Designing an antibody against a DUF1330 domain-containing protein

The target is a DUF1330 domain-containing protein from Actinomycetota. Its site centres on a helix mixing charged and small hydrophobic side chains, bordered by strands, a proline-rich loop and a second helix.

Target sequence: MEDNQVTCIAVGILREMKDEAVFSEYRAVAADAIAKHGGTILIPPSPPTVLDGEDAPAAVVILEFPDKESAEAWRNDPELASVHDQRNAGVHMDILAVGL

Starting antibody Fv: VH: QVQLQQPGAELVKPGASVKLSCKASGYTSRHDRFHWVKQRPGRGLEWIGRILASFDIAKYNEKFKSKATLTVDKPSSTAYMQLSSLTSEDSAVYYCARIFFIDYKQYQYWGQGTTLTVSS VL: QAVVTQESALTTSPGETVTLTCRSSTGADLYFIDVNWVQEKPDHLFTGLIGGTSNRTPGVPARFSGSLIGDKAALTITGAQTEDEAIYFCALDDWGHYVFGGGTKLTVL

Predicted starting complex, target first:
């Protein structure tokens, strides 16, 4: 019986690509940074199909974390500060975590 | 001037383990990743995995998760791949490749490969 | 897991422009993926050509360039030369998960 569960989903909403070269540096290490806190990329950044609404983002990404505390730890880890800075320099992305 | 040094050949017996090395020189870069690649005659390239030196975190092709273990020694700039429980199917040339960034450009460099022979 | 598809073989002539392509079997949007290109010449001589989809590694001749064209990544050789006869592999770096294509044998006649 497996006891490991995902109890937190984080949704990344890519509003704007600001600098593709900077984002490429983030992309090279993003999965490892997420994995440091037990997370995984469930759905990599993908252009959405609009089902309803008017303000479609350029892409959506779905992350899984063991719990919300892990997602917060990922965002607040001082060792990852430069990784988050690269993401924010390369894109305008809103990242929202929701408990399951 | 980036160079990757690999031993030219290794001869090992079935059932043993081997640790292949990849020494980098000229290293002064961000997000330095060491990839390991298997090539058998006529069979193209198989990605084994890669290790991100700064986090000391490896990712693997699922096919190789129970076969290969990747490590890096940052002071010597040397990446290692250990292959366990060797069989004749492990006889191949194994390359390391180093991929990293300079000025937001991603460059890649390849070692010359180690020919591994698993023979009774 | 995605299969990466390349032309198995292409033939060109010296001075011609030739384009090699690389795509995912799933049709994944390569805009968000790094595509790397490597050249294999005889005696297992591998040269990394392109990293990050379009970044030519220093020392690689300027006739090599990488780009995206539609749903494919492309390696373009502008003014092919006889020494460009080789096998060319692409690899998709899908957020840290790597898959090689089968390779394209380029013949320059």
């Amino acid at each position: 019986m497996e006891d490991n569960q995902v109890t937190c989903i984080a949704v990344g909403i890519l509003r704007e690509m600001k600098d593709e070269a900077v984002f490429s540096e983030y992309r090279a290490v993003a999965a490892d940074a997420i994995a440091k806190h037990g997370g995984t990329i469930l759905i990599p950044p993908s252009p959405p199909t609009v089902l309803d609404g008017e303000d479609a983002p350029a892409a959506v990404v779905i992350l899984e974390f063991p719990d919300k505390e892990s997602a917060e730890a990922w965002r607040n880890d001082p060792e990852l500060a430069s990784v988050h800075d690269q993401r924010n320099a390369g894109v305008h992305m809103d990242i929202l975590a929701v408990g399951l | 001037q980036v160079q990757l040094q690999q031993p030219g050949a290794e001869l090992v017996k079935p059932g043993a383990s081997v640790k292949l090395s990849c020494k980098a020189s000229g290293y002064t870069s961000r997000h330095d990743r060491f990839h390991w690649v298997k090539q058998r005659p006529g069979r193209g390239l198989e990605w084994i995995g890669r290790i991100l030196a700064s986090f000391d975190i490896a990712k693997y092709n699922e096919k190789f998760k129970s076969k290969a273990t990747l490590t890096v020694d940052k002071p010597s700039s040397t990446a290692y791949m250990q292959l366990s429980s060797l069989t004749s199917e492990d006889s191949a040339v194994y390359y390391c490749a180093r991929i990293f960034f300079i000025d937001y450009k991603q460059y890649q460099y390849w070692g010359q490969g180690t020919t591994l022979t698993v023979s009774s | 897991q995605a299969v990466v598809t390349q032309e198995s073989a292409l033939t060109t002539s010296p001075g011609e422009t030739v384009t090699l392509t690389c795509r995912s079997s799933t049709g994944a949007d390569l805009y968000f993926i790094d595509v790397n290109w490597v050249q294999e010449k005889p005696d297992h001589l591998f040269t990394g050509l392109i990293g990050g989809t379009s970044n030519r590694t220093p020392g690689v001749p300027a006739r090599f360039s990488g780009s995206l064209i539609g749903d494919k990544a492309a390696l373009t050789i502008t003014g092919a030369q006889t020494e460009d006869e080789a096998i060319y592999f692409c690899a998709l770096d899908d957020w840290g998960h790597y898959v090689f294509g089968g390779g394209t044998k380029l013949t320059v006649l």

All structures are modelled, and every gain, loss or tie in binding is computed rather than measured. Numbering is sequential along each chain. Antibody residues carry a chain name, and the residues they contact are the target's. Each variant is compared with the parent sequence, the best design so far.

1. What follows from heavy-chain H31T/Y104H with light-chain A28V? Heavy-chain His31 touches target Glu25, Val29 and Gln86, heavy-chain Tyr104 lies against Ala21, Val22 and Glu25, and light-chain Ala28 has no steady partner. Predicted affinity rises, and this becomes the parent sequence. The threonine retains only Glu25 and the valine finds no lasting contact. The new histidine hydrogen-bonds to Glu25, a plausible contribution, though no mutation is tested alone.

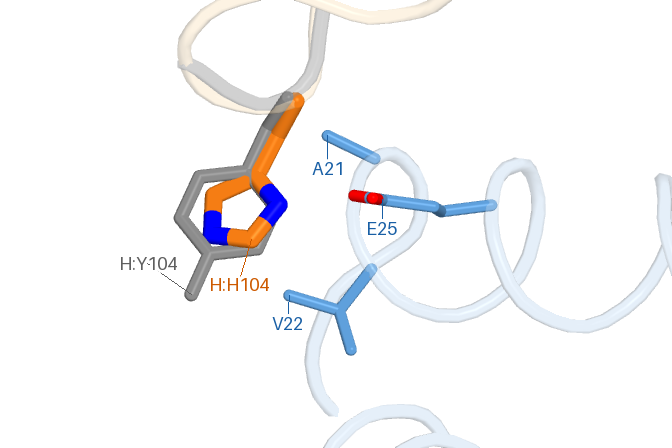
Heavy-chain Y104H beside target Ala21, Val22 and Glu25, with the old side chain gray, the new one orange and target residues blue. Each close-up shows one of several predicted models, with close polar atoms joined by dashes; the text goes by what most predictions agree on, which may be fewer bonds.

2. In CDR-H2, heavy-chain Arg50 forms a salt bridge with target Asp32 and hydrogen-bonds to the Ala28 backbone, while Leu52 and Ile57 of the same chain flank Asp32. How does heavy-chain R50L/L52F/I57V fare? Predicted binding is far weaker, and no reliable complex emerges. Leucine cannot pair with a carboxylate, so the missing charge is a likely cause.

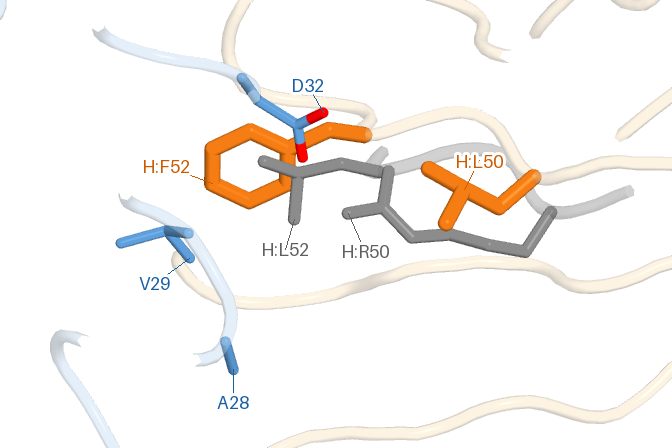
Heavy-chain R50L/L52F near target Ala28, Val29 and Asp32.

3. What about heavy-chain R50N/F101K with light-chain F32L? Besides the arginine's bonds, this involves heavy-chain Phe101, resting on target Ser24, Glu25 and Ala28, and light-chain Phe32, on Pro45, Pro47 and Ala59. The variant scores far below the parent sequence. Its placement is too uncertain to read contacts, but losing a salt bridge and two aromatic surfaces could explain the drop.

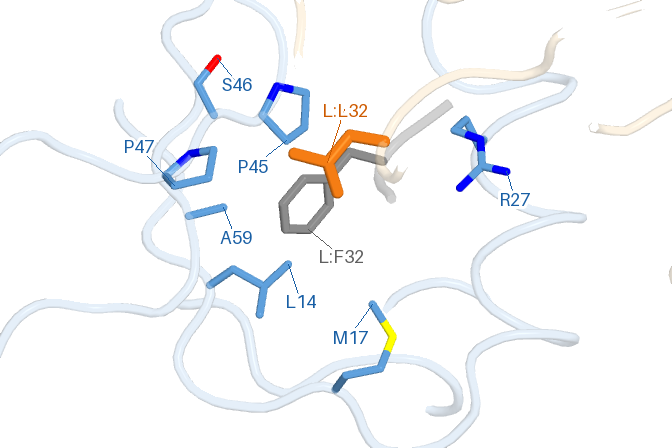
Light-chain F32L among target Arg27, Pro45, Pro47 and Ala59.

4. Heavy-chain Thr31 touches target Glu25, and light-chain Phe32 covers the proline loop. What happens with heavy-chain T31S and light-chain F32L? Predicted affinity falls. The serine only grazes Val29, the leucine keeps just Pro45, and neighbouring light-chain Tyr31 loses Met17 and Glu20. Aromatic rings stack well on prolines, so this one may help seat CDR-L1.

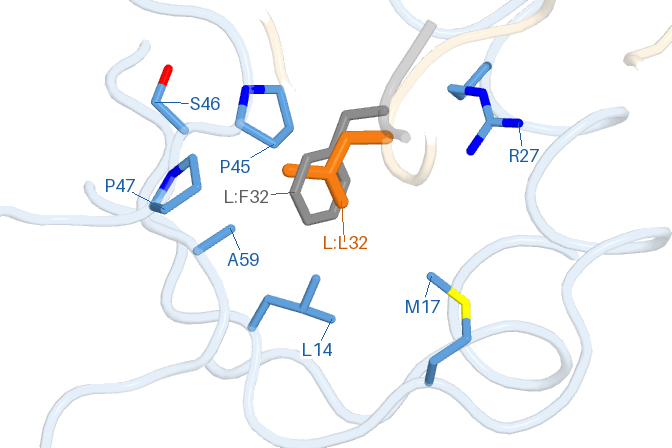
Light-chain F32L beside target Met17, Pro45, Pro47 and Ala59.

5. How does the design respond to heavy-chain H104D with light-chain Y31G? The histidine hydrogen-bonds to target Glu25, and the tyrosine lies on Met17 and hydrogen-bonds to Glu20. The pair is predicted to diminish binding greatly. Aspartate puts a negative charge near Glu25, probably repelling it, while glycine has no side chain to cover the vacated patch.

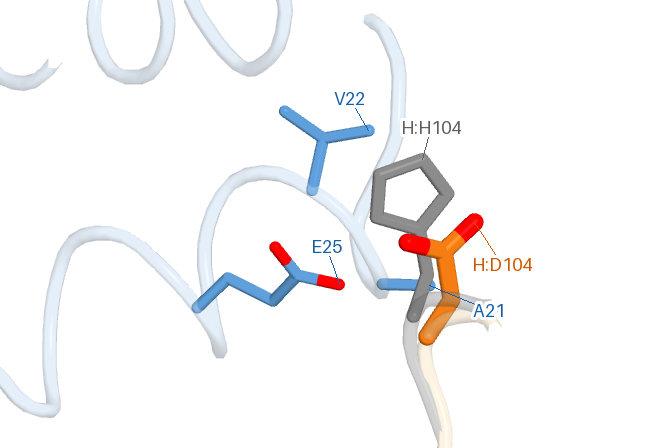
Heavy-chain H104D near target Ala21, Val22 and Glu25.

6. Heavy-chain Gln106 brushes target Ala28, light-chain Tyr31 contacts Met17 and Glu20, and light-chain Asp34 hydrogen-bonds to Ser24 and forms a salt bridge with Arg27. What comes of heavy-chain Q106N with light-chain Y31K/D34W? The combination is predicted to be severely damaging, leaving no dependable binding arrangement. Tryptophan may be too bulky for a small polar site, though the other mutations could share the blame.

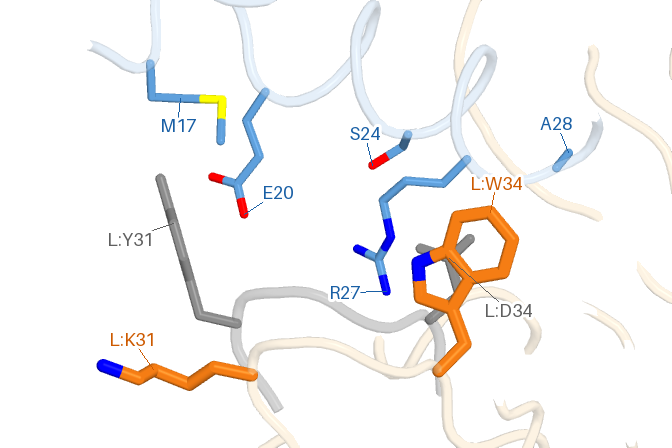
Light-chain Y31K/D34W near target Met17, Glu20, Ser24 and Arg27.

7. What does light-chain Y31F/I33G do? The tyrosine hydrogen-bonds to target Glu20, whereas the isoleucine scarcely reaches Arg27. Predicted binding is weaker. The phenylalanine holds no steady contact, and heavy-chain His104 loses Val22. The missing hydroxyl may matter, or glycine may loosen the loop.

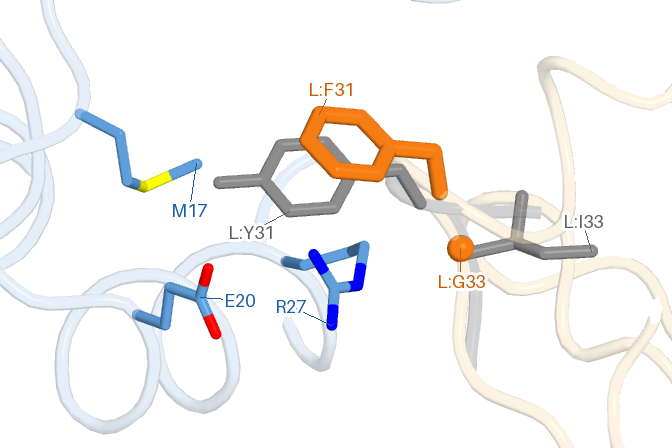
Light-chain Y31F/I33G beside target Met17, Glu20 and Arg27.

8. Heavy-chain Lys59 lightly touches target Ala31 and Asp32, and heavy-chain Phe101 lies along the central helix. Where does heavy-chain K59D/F101L lead? Predicted affinity falls sharply, and the complex cannot be placed with confidence. An acid near Asp32 and a smaller hydrophobic surface against the helix are both plausible costs.

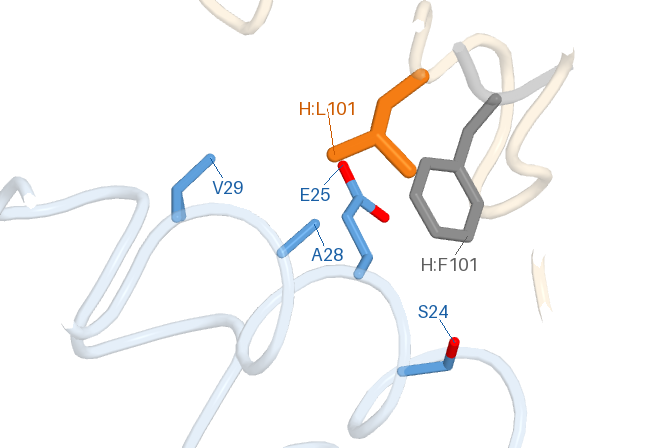
Heavy-chain F101L near target Ser24, Glu25, Ala28 and Val29.

9. What is the effect of heavy-chain I57V with light-chain I33V? The first isoleucine rests against target Asp32, and the second skims Arg27. The pair is predicted to be tolerated, scoring about level, and the parent sequence stays. Both valines preserve these contacts, suggesting that the removed carbons contribute little.

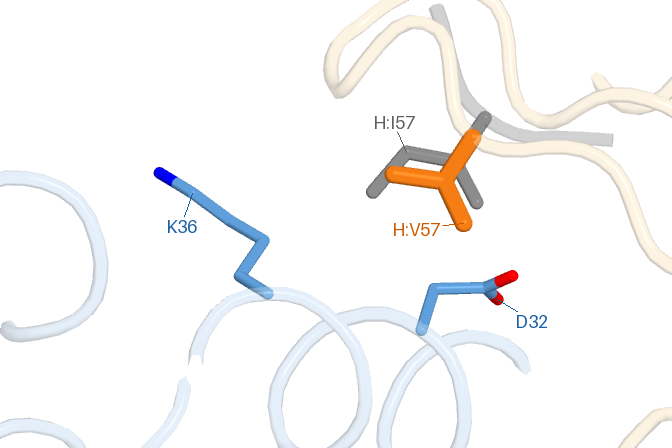
Heavy-chain I57V beside target Asp32 and Lys36.

10. In CDR-H1, heavy-chain Arg30 hardly reaches target Ser82, and heavy-chain Arg33 sits against Ala28. How does heavy-chain R30F/R33Q compare? It is predicted to boost binding and becomes the parent sequence. The phenylalanine settles on Val29 and Val83, while the glutamine hydrogen-bonds to the Ala28 backbone. Covering hydrophobic surface and adding a polar bond could each help.

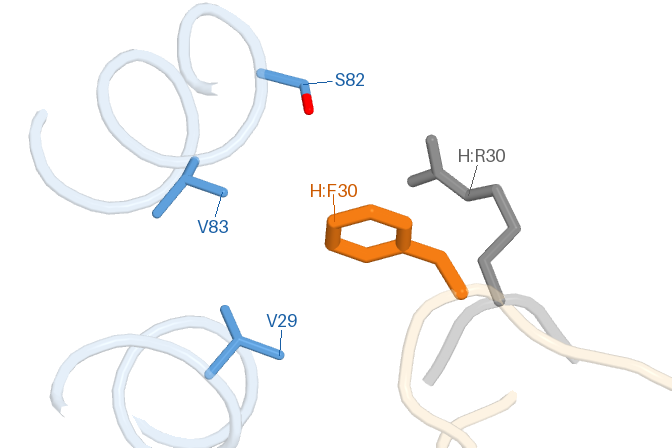
Heavy-chain R30F near target Val29, Ser82 and Val83.

11. What results from light-chain F32M/G52Q/W95E? The phenylalanine covers the proline loop, the glycine just meets target Ser24, and the tryptophan nestles among Phe23, Tyr26, Arg27, Ala30, Ile41 and Pro45. Predicted binding is much weaker. The methionine loses Pro47 and Ala59, and the glutamine bonds to Ser24. The glutamate gains a salt bridge with Arg27 but packs only against Ile41. The new polar bonds apparently cannot repay the lost aromatic packing.

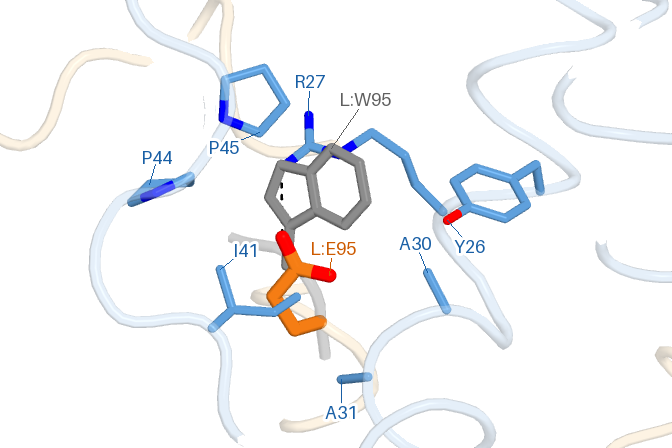
Light-chain W95E among target Tyr26, Arg27, Ala30, Ile41 and Pro45.

12. Heavy-chain Leu52 contacts target Val29 and Asp32, and heavy-chain Phe101 covers Ser24, Glu25 and Ala28. What does heavy-chain L52W/F101D bring? It scores below the parent sequence. The tryptophan adds Ala33, and other contacts appear nearby, but the aspartate loses Ser24 and Ala28 and sits close to Glu25. Repulsion and lost packing probably outweigh the additions.

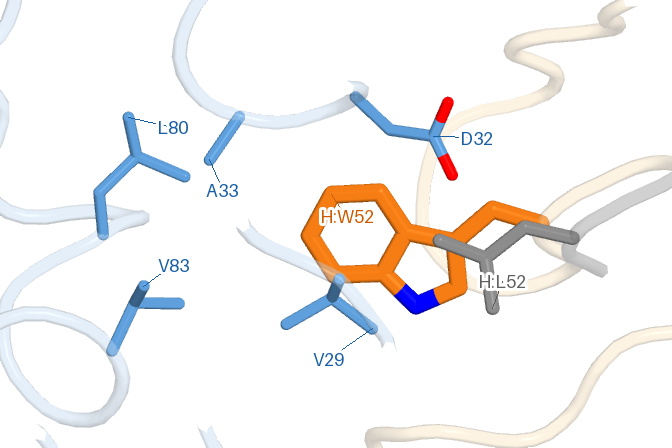
Heavy-chain L52W near target Val29, Asp32 and Ala33.

13. How does heavy-chain F55L work with light-chain Y31M? The phenylalanine touches target Asp32, Ala33 and Leu80, and the tyrosine contacts Met17 and Glu20. Predicted affinity is essentially unchanged, so the parent sequence stays. The leucine trades Ala33 for Glu79, and the methionine only brushes Glu20 and Arg27. Either the tyrosine's contacts are dispensable here or the leucine offsets their loss.

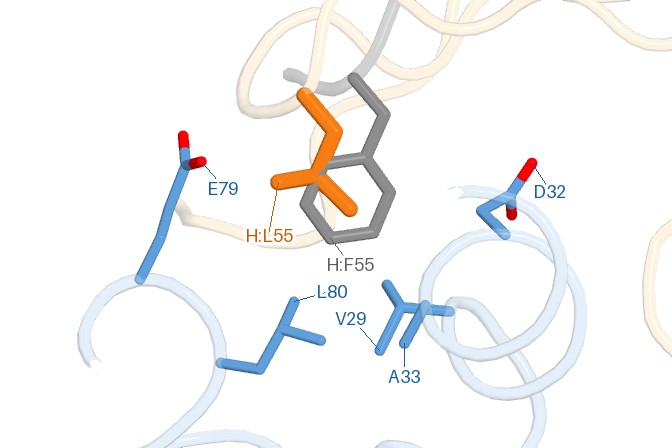
Heavy-chain F55L among target Asp32, Ala33, Glu79 and Leu80.

14. Heavy-chain Phe55 spans the two helices, and light-chain Asp34 bonds to target Ser24 and Arg27. What happens when heavy-chain F55L accompanies light-chain D34N? The pair is predicted to be advantageous and becomes the parent sequence. The leucine again reaches Glu79. The asparagine gives up the salt bridge but hydrogen-bonds to Arg27, Ser24 and the Ser24 backbone. An amide both donates and accepts hydrogen bonds, which may suit this spot, though its contribution is not isolated.

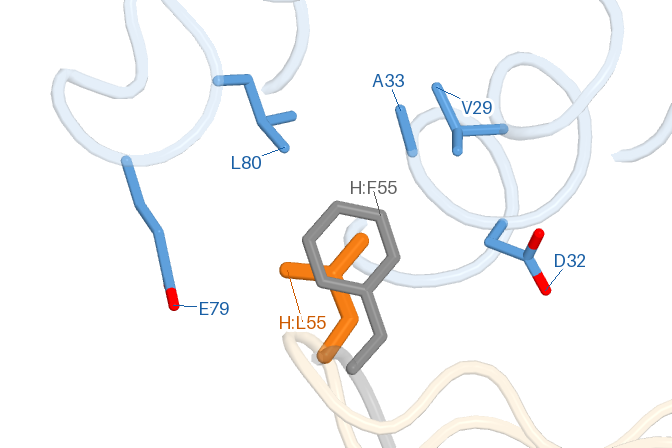
Heavy-chain F55L beside target Val29, Asp32, Glu79 and Leu80.

15. What follows heavy-chain L55F with light-chain Y31E? The leucine contacts target Asp32, Glu79 and Leu80, and the tyrosine still holds Met17 and Glu20. Predicted affinity falls. The phenylalanine regains Ala33 in place of Glu79, the glutamate makes only glancing contacts, and CDR-L1 loses some of its hold on Arg27. An acid may be unwelcome near Glu20, although the reversion could also contribute.

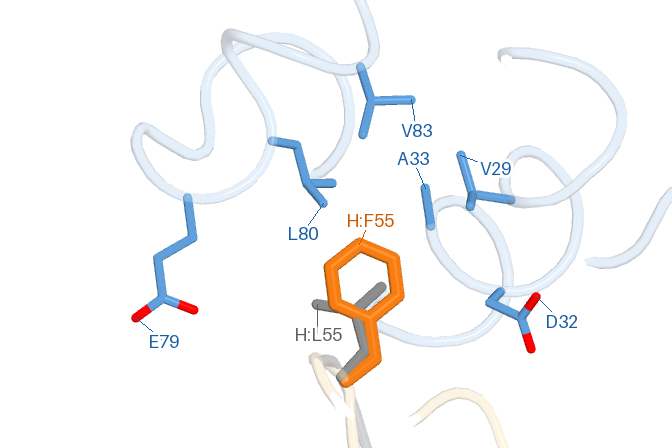
Heavy-chain L55F among target Asp32, Ala33, Glu79 and Leu80.

The best design is variant 14, carrying heavy-chain R30F/H31T/R33Q/F55L/Y104H and light-chain A28V/D34N. Its predicted binding is far stronger than the starting antibody's, and its interface is modelled with confidence.

Final sequence: VH: QVQLQQPGAELVKPGASVKLSCKASGYTSFTDQFHWVKQRPGRGLEWIGRILASLDIAKYNEKFKSKATLTVDKPSSTAYMQLSSLTSEDSAVYYCARIFFIDHKQYQYWGQGTTLTVSS VL: QAVVTQESALTTSPGETVTLTCRSSTGVDLYFINVNWVQEKPDHLFTGLIGGTSNRTPGVPARFSGSLIGDKAALTITGAQTEDEAIYFCALDDWGHYVFGGGTKLTVL

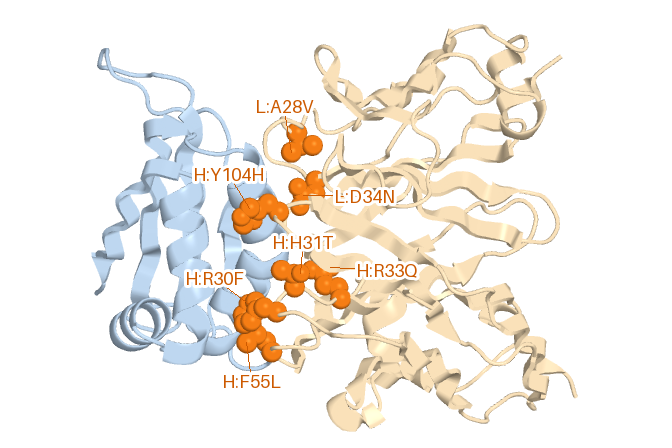
The final complex, with the target pale blue, the antibody pale orange and side chains that differ from the start as orange spheres.

The predictions favor aromatic side chains on the target's hydrophobic surfaces: light-chain Trp95 among Phe23, Tyr26 and Ile41, light-chain Phe32 on the prolines, heavy-chain Phe101 along the central helix, and heavy-chain Phe30 on Val29 and Val83. They also favor well-matched polar partners: heavy-chain Arg50 for Asp32, heavy-chain His104 for Glu25, heavy-chain Gln33 for the Ala28 backbone, and light-chain Asn34 for Ser24 and Arg27. Moderate aliphatic side chains serve at heavy-chain 52, 55 and 57. Tyrosine is the safest choice at light-chain 31, though methionine is tolerated in one pairing.

Since mutations come in groups, these preferences remain inferences. The predictions argue against placing acids near target Glu20, Glu25 or Asp32, removing heavy-chain Arg50, crowding light-chain 34, or trading broad aromatic packing for a single salt bridge.